# Side-chain recognition between a minibinder and anti-sigma F factor

The binder covers a surface of anti-sigma F factor from Thermoanaerobacter pseudethanolicus where the edge of a β-strand lies beside a helix. The strand offers backbone hydrogen bonds, while the helix presents a nonpolar face bordered by polar and charged residues. The 81-residue minibinder meets them with a strand, two helices and adjoining loops.

Target sequence: MEYTNMMELNFLSKSQNESFARTVVAAFAAQLDPTIEEIADIKTAVSEAVTNCIIHGYENKIGIITIKAFISGNKITIEVIDEGKGIEDIEKAMQPLFTTRLEEERAGMGFTVMQTFMDELEVESTPGKGTLVRMTKYIGSDK

Starting binder sequence: QNDDDGYVDLRFTYINKDTGDVVVLQGFEAPDIFDALAVAFREIIEALIRYASAPSPEALREQALAVLDDFVAELEERRRQ

Computed backbone of the complex, before any changes:
Amino acid sequence: MEYTNMMELNFLSKSQNESFARTVVAAFAAQLDPTIEEIADIKTAVSEAVTNCIIHGYENKIGIITIKAFISGNKITIEVIDEGKGIEDIEKAMQPLFTTRLEEERAGMGFTVMQTFMDELEVESTPGKGTLVRMTKYIGSDK
Amino acid sequence: QNDDDGYVDLRFTYINKDTGDVVVLQGFEAPDIFDALAVAFREIIEALIRYASAPSPEALREQALAVLDDFVAELEERRRQ
């Protein structure tokens, strides 16, 4: 990953750490002088990704979540990594809000939410080994 | 062994490739878990303000301190639960 600045945060998969984690990433992003809306978008996307680690990756057991973030020019790339159970069918998990049951967005993986607030989304997962979610946002771009 | 006993088991690493600075912060302890999280966040914010090569250092400081204030307020509200 090409970068001028990076951070790495390692923390336990406890719900109390979610707000801490998203706020650290927001503080790191402040280097790019983002708008309030851009900061809110980043915080929301990170919260969804961390919630996936806690609920889906580790199934509320204790594990380590790693967040890496990289700045290059006006681009911030955020990777949220767990070593949990992984995703059996990434293609299905990436479908926008599709379900055959009464499962709500909160029970799904929230990838549609991440795609809404970030400019790019990539998911790498191996069942039994964990998941990496990579999100990219360009700060200050004309919309 | 309880994770609510005022110890936060986390590690933060920051690298500024342009200056070559590397900062590692690890483990934070205070009278309770909420104070420990506040300490952890303050240390991280101070490191970012000190070591980042932002185009506007004053804008970075202002935004980072605002983020810190919001987080501390959020923690205080959760503590009252």
């Amino acid at each position: 990953m090409e970068y001028t600045n990076m951070m790495e945060l390692n923390f336990l998969s406890k719900s109390q750490n979610e707000s801490f984690a998203r706020t650290v990433v927001a503080a790191f992003a402040a280097q790019l002088d983002p708008t309030i809306e851009e900061i809110a978008d980043i915080k929301t996307a990170v919260s969804e990704a961390v919630t996936n680690c806690i609920i889906h990756g580790y199934e509320n057991k204790i594990g380590i979540i790693t967040i890496k973030a990289f700045i290059s020019g006006n681009k911030i790339t955020i990777e949220v990594i767990d070593e949990g159970k992984g995703i059996e069918d990434i293609e299905k998990a990436m479908q926008p809000l599709f379900t055959t049951r009464l499962e709500e967005e909160r029970a799904g993986m929230g990838f549609t939410v991440m795609q809404t607030f970030m400019d790019e989304l990539e998911v790498e997962s191996t069942p039994g080994k964990g998941t990496l979610v990579r999100m990219t946002k360009y700060i200050g771009s004309d919309k | 062994q309880n994770d609510d006993d005022g110890y936060v088991d986390l590690r933060f690493t920051y690298i500024n490739k342009d200056t070559g600075d590397v900062v590692v912060l690890q483990g934070f302890e205070a009278p309770d878990i909420f104070d420990a999280l506040a300490v952890a966040f303050r240390e991280i914010i101070e490191a970012l303000i000190r070591y980042a090569s932002a185009p506007s250092p004053e804008a970075l400081r202002e935004q980072a301190l605002a983020v810190l204030d919001d987080f501390v307020a959020e923690l205080e509200e959760r503590r009252r639960q």

All structures and binding outcomes here are computed rather than measured. Each candidate carries edits to the binder and is compared with the current lead from which it is made, initially the starting design.

1. R11->M/F71->H. Binder R11 pairs its backbone with target N10, and F71, in the binder's second helix, rests against target S19, F20 and T23. Set against the current lead, this candidate is a weaker predicted binder and is dropped. M11 preserves the pairing. H71 hydrogen-bonds to target T23, but both it and binder L37 lose touch with target F20. Poorer burial of that ring is a likely cause, although neither edit is tested alone.

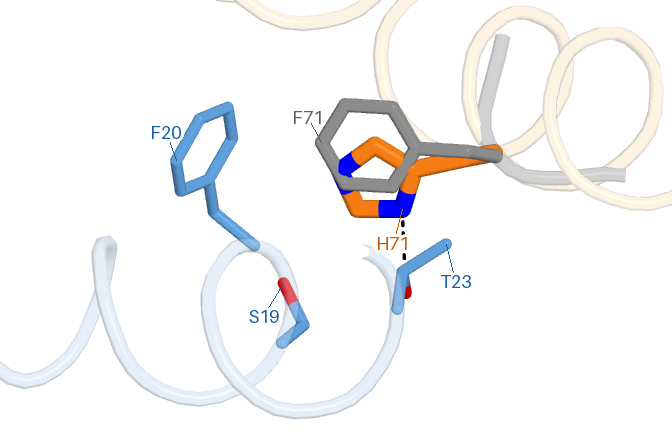
Binder edit F71->H beside target S19, F20 and T23, with the old side chain gray, the new one orange and target residues blue. Here and below, any dashes link polar atoms that lie close in one sampled model; only those that persist from model to model count as bonds in the text.

2. L10->A. Binder L10, just before the strand, touches target F11 and F20. Predicted affinity is higher, and this candidate becomes the current lead. A10 retains only the contact with target F11, while binder F41 now reaches target A27. Removing bulk may let the neighboring helix settle more comfortably.

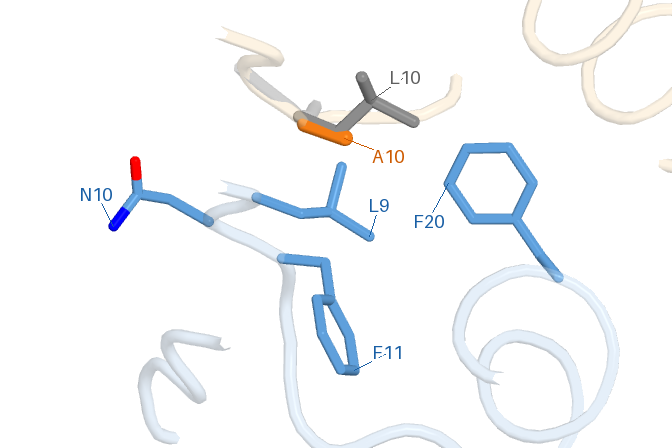
Binder edit L10->A with target L9, N10, F11 and F20.

3. I15->R. Binder I15 lies against target M6 and pairs with its backbone. All told, the candidate is expected to bind no differently, so the current lead stands. R15 keeps the backbone bond and packs against target Y3 instead, suggesting that strand pairing matters more here than side-chain identity.

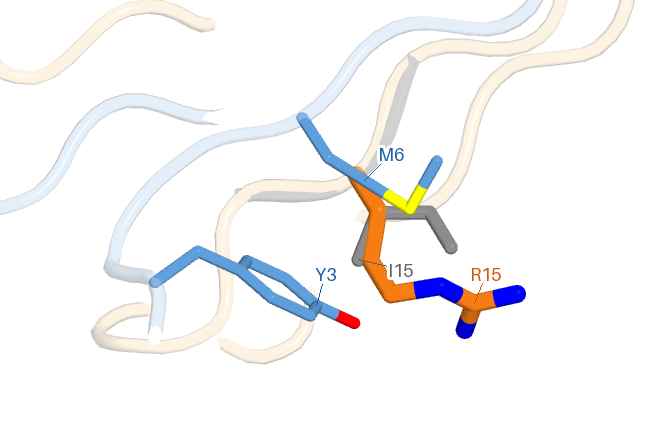
Binder edit I15->R with target Y3 and M6.

4. Y14->F/L60->F. Binder Y14 contacts target N5 and F28 and hydrogen-bonds to Q31; binder L60 covers target A30 and Q31. In a word, the prediction is better, and both edits enter the current lead. Each phenylalanine keeps its predecessor's packing partners, though position 14 loses its hydrogen bond, and binder A54 gains contact with target Q31. The hydroxyl seems dispensable, and the larger F60 may cover the helix more fully, but the contributions cannot be separated.

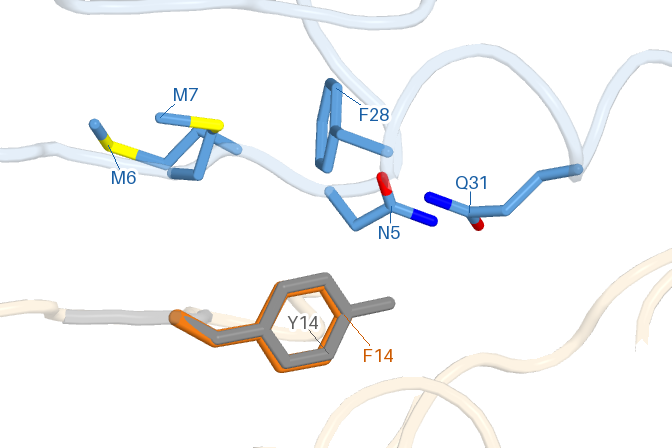
Binder edit Y14->F with target N5, M6, M7, F28 and Q31.

5. R11->Y/P55->H. Binder R11 pairs with target N10, while the loop residue P55 only grazes target Q31. Relative to the current lead, this is a far weaker binder in the model, and it is set aside. Y11 keeps the pairing, and H55 contacts target L32 and D33 and bonds to the Q31 backbone. However, binder A52 and A54 leave target Q31, and binder Q63 loses its bond to target D33. Replacing a rigid proline may disturb the loop, though the tyrosine could share responsibility.

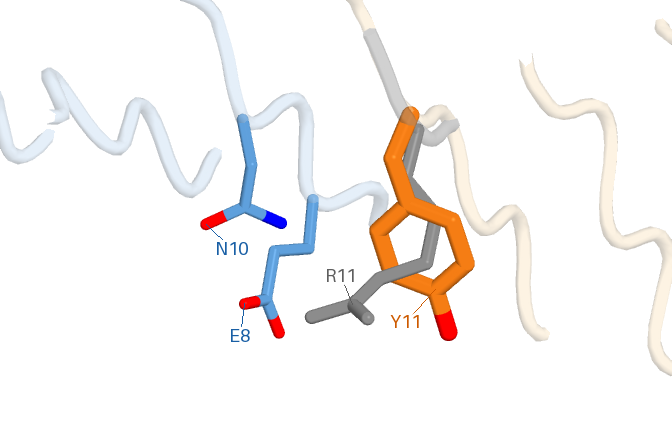
Binder edit R11->Y with target E8 and N10.

6. V8->I/I15->M/F71->H. Binder V8 brushes target F20, I15 lies on target M6, and F71 covers target S19, F20 and T23. Computed affinity is lower than that of the current lead, which stays. I8 finds no steady partner, M15 preserves the existing contacts, and H71 touches only target T23. Histidine again fails to cover target F20, making it the likeliest cause.

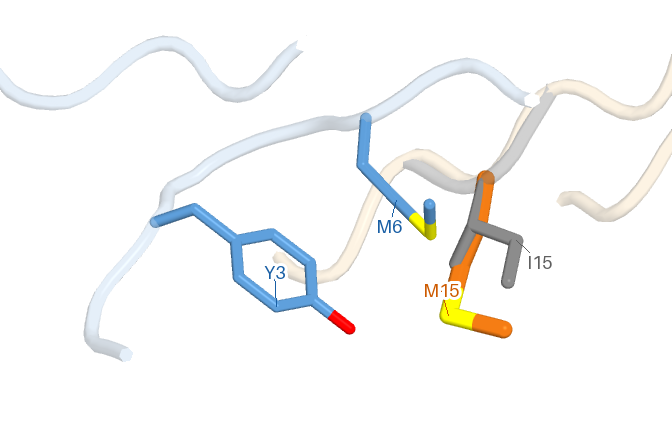
Binder edit I15->M with target Y3 and M6.

7. D18->E/A59->R/V67->I. Binder D18 and A59 scarcely reach target T4 and D33, respectively, and V67 sits against target A27. Overall, the candidate is predicted to bind slightly more strongly and becomes the current lead. E18 rests on target T4, R59 forms a salt bridge with target D33, and I67 shifts to target A26. Longer side chains may each add a little, perhaps offset by the loss of binder Q63's hydrogen bond to target D33.

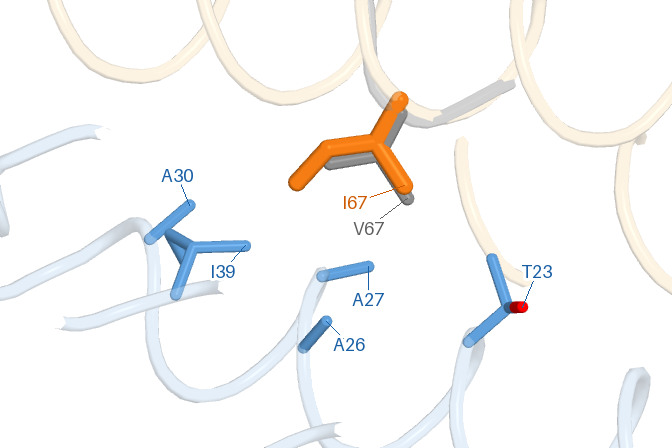
Binder edit V67->I with target T23, A26, A27, A30 and I39.

8. K17->F/A52->R. Binder K17 touches target Y3 and pairs with the T4 backbone; binder A52 abuts target Q31. The predicted verdict is worse, and neither edit is kept. F17 spreads over target M1 and Y3 through M6. R52 still meets target Q31, but binder A54 no longer does, and binder F41 loses target F20. Arginine may crowd the loop, although this pair alone cannot establish that.

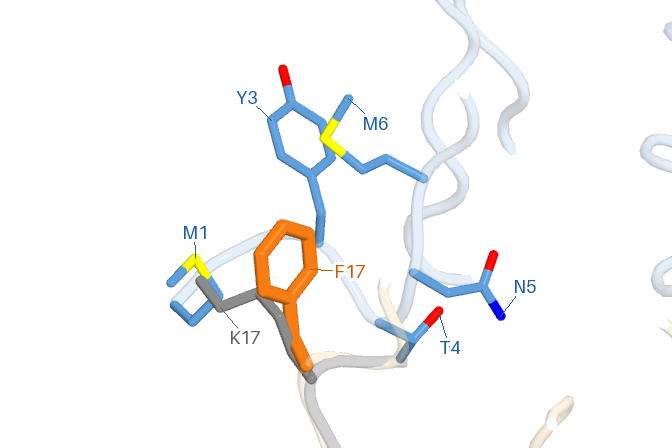
Binder edit K17->F with target M1, Y3, T4, N5 and M6.

9. L37->H. L37, in the binder's first helix, leans on target F20. This candidate is modelled as a binder equivalent to the current lead, which is retained. H37 keeps that contact, reaches target Q16 and hydrogen-bonds to target N17, while binder F41 parts from target F20. The polar gain may simply balance the lost packing.

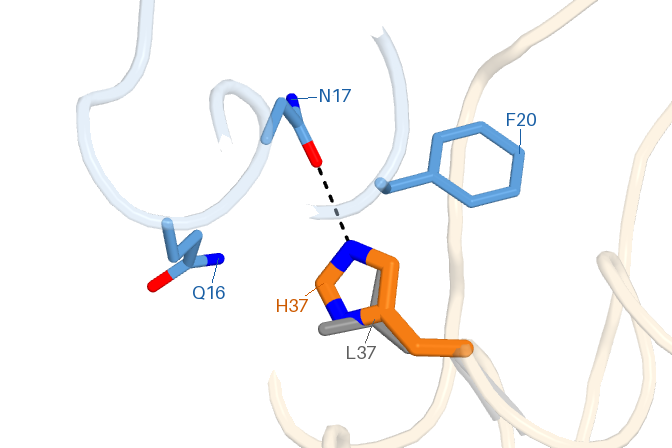
Binder edit L37->H with target Q16, N17 and F20.

10. F12->Y/I67->Q. Binder F12 nestles among target M7, L9 and V24, and I67 touches target A26. Predicted affinity is similar, leaving the current lead unchanged. Both replacements keep these partners, and Q67 adds a hydrogen bond to target K43. The cost of removing water from polar groups may cancel the benefit.

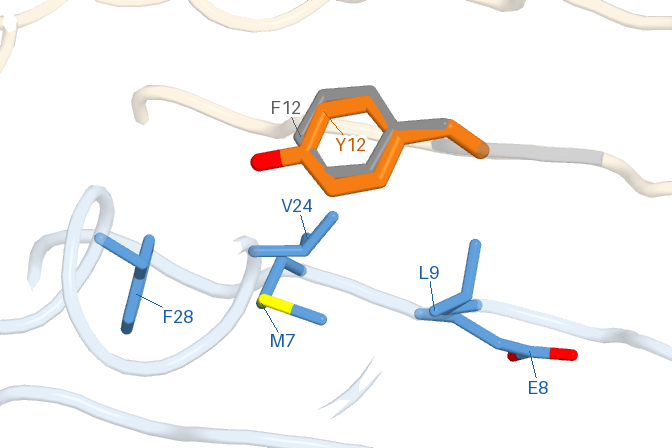
Binder edit F12->Y with target M7, E8, L9, V24 and F28.

11. K17->F/L37->H/F71->Y. Binder K17 meets target Y3 and T4, while L37 and F71 both border target F20. Taken together, the edits leave expected binding about the same and are not carried forward. F17 and H37 repeat their broader contacts, and Y71 still covers target S19, F20 and T23. A six-membered aromatic ring appears to suit position 71 better than histidine's smaller, more polar one.

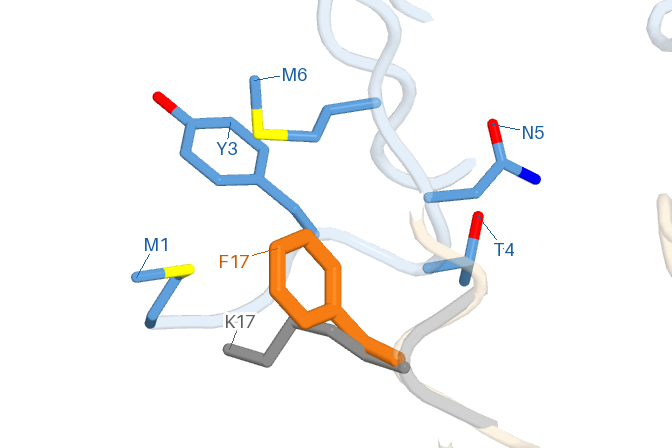
Binder edit K17->F beside target M1 and Y3 through M6.

12. K17->F/A52->G. Binder K17 adjoins target Y3 and T4, and A52 contacts target Q31. The prediction, in a word, is neutral, and the current lead holds. F17 again spans the target's N-terminus, while G52 nearly loses target Q31. Comparison with candidate 8 suggests that arginine at position 52 caused the earlier decline.

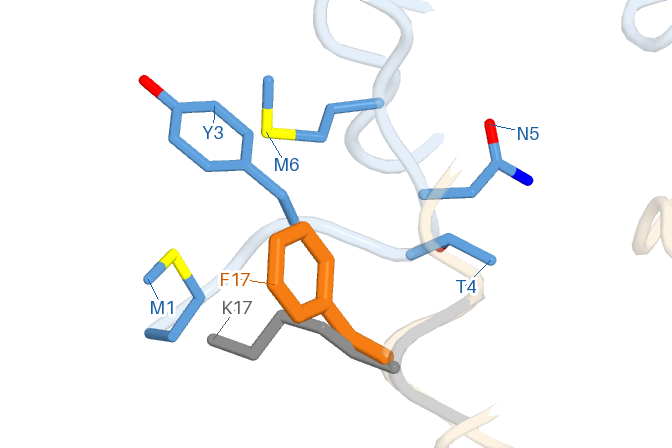
Binder edit K17->F near target M1, Y3, T4, N5 and M6.

13. F14->Y/K17->F/F71->Y. Binder F14 touches target N5 and F28, K17 meets target Y3 and T4, and F71 covers target S19, F20 and T23. Beside the current lead, this is an equivalent predicted binder and does not replace it. Y14 hydrogen-bonds to target N5 and adds contact with M6, F17 extends along target Y3 through M6, and Y71 keeps its partners. Tolerance of the restored hydroxyl hints, without proof, that F60 mattered more in candidate 4.

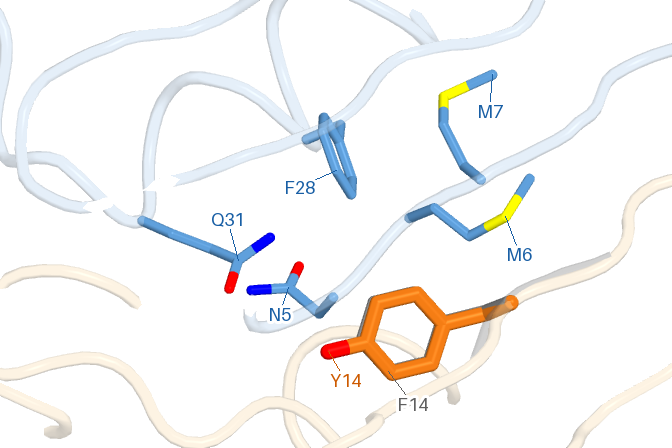
Binder edit F14->Y with target N5, M6, M7, F28 and Q31.

14. I15->R/K17->F/Q63->L. Binder I15 and K17 pair with target M6 and T4, respectively, and Q63 hydrogen-bonds to the backbone of target P34. Computed affinity is similar, and the current lead remains. Strand pairing survives, F17 broadens its contacts, and L63 trades the hydrogen bond for packing against target A30 and P34. The contacts do not explain why the added packing brings no gain.

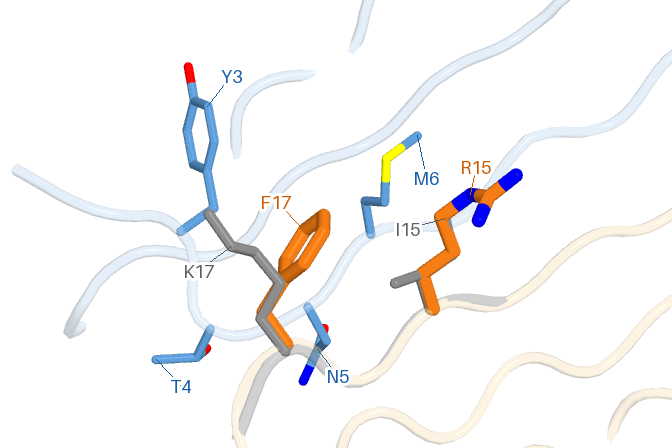
Binder edits K17->F/I15->R with target Y3, T4, N5 and M6.

The best design overall is candidate 7, carrying L10->A/Y14->F/D18->E/A59->R/L60->F/V67->I. It is predicted to bind far better than the start, and its interface is modelled with confidence.

Final binder sequence: QNDDDGYVDARFTFINKETGDVVVLQGFEAPDIFDALAVAFREIIEALIRYASAPSPERFREQALAILDDFVAELEERRRQ

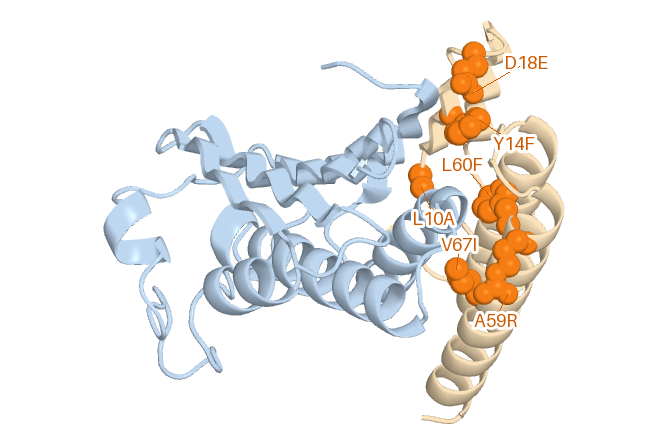
The final complex, with the target pale blue, the binder pale orange and side chains that differ from the start as orange spheres.

The predictions favor a binder whose backbone at positions 11, 13, 15 and 17 pairs with target N10, E8, M6 and T4, with aromatic rings at 12 and 14 reaching target V24 and F28. Binder L37, A40, F41, I44 and L48 supply nonpolar cover for the target helix, joined at target F20 by phenylalanine or tyrosine at binder position 71. Alanine is preferred to leucine at binder position 10, the only gain traced to a single edit. Binder F60 over target A30 and Q31, and binder R59 beside target D33, each belong to a favored combination.

The predictions argue against histidine at binder position 71, arginine at 52, and the R11->Y/P55->H pair, although all of this evidence comes from combined edits. Extra contacts from binder positions 17 and 37 bring no evident reward. This target appears to want intact strand pairing, a well-covered F20 and an uncrowded binder loop beside its Q31.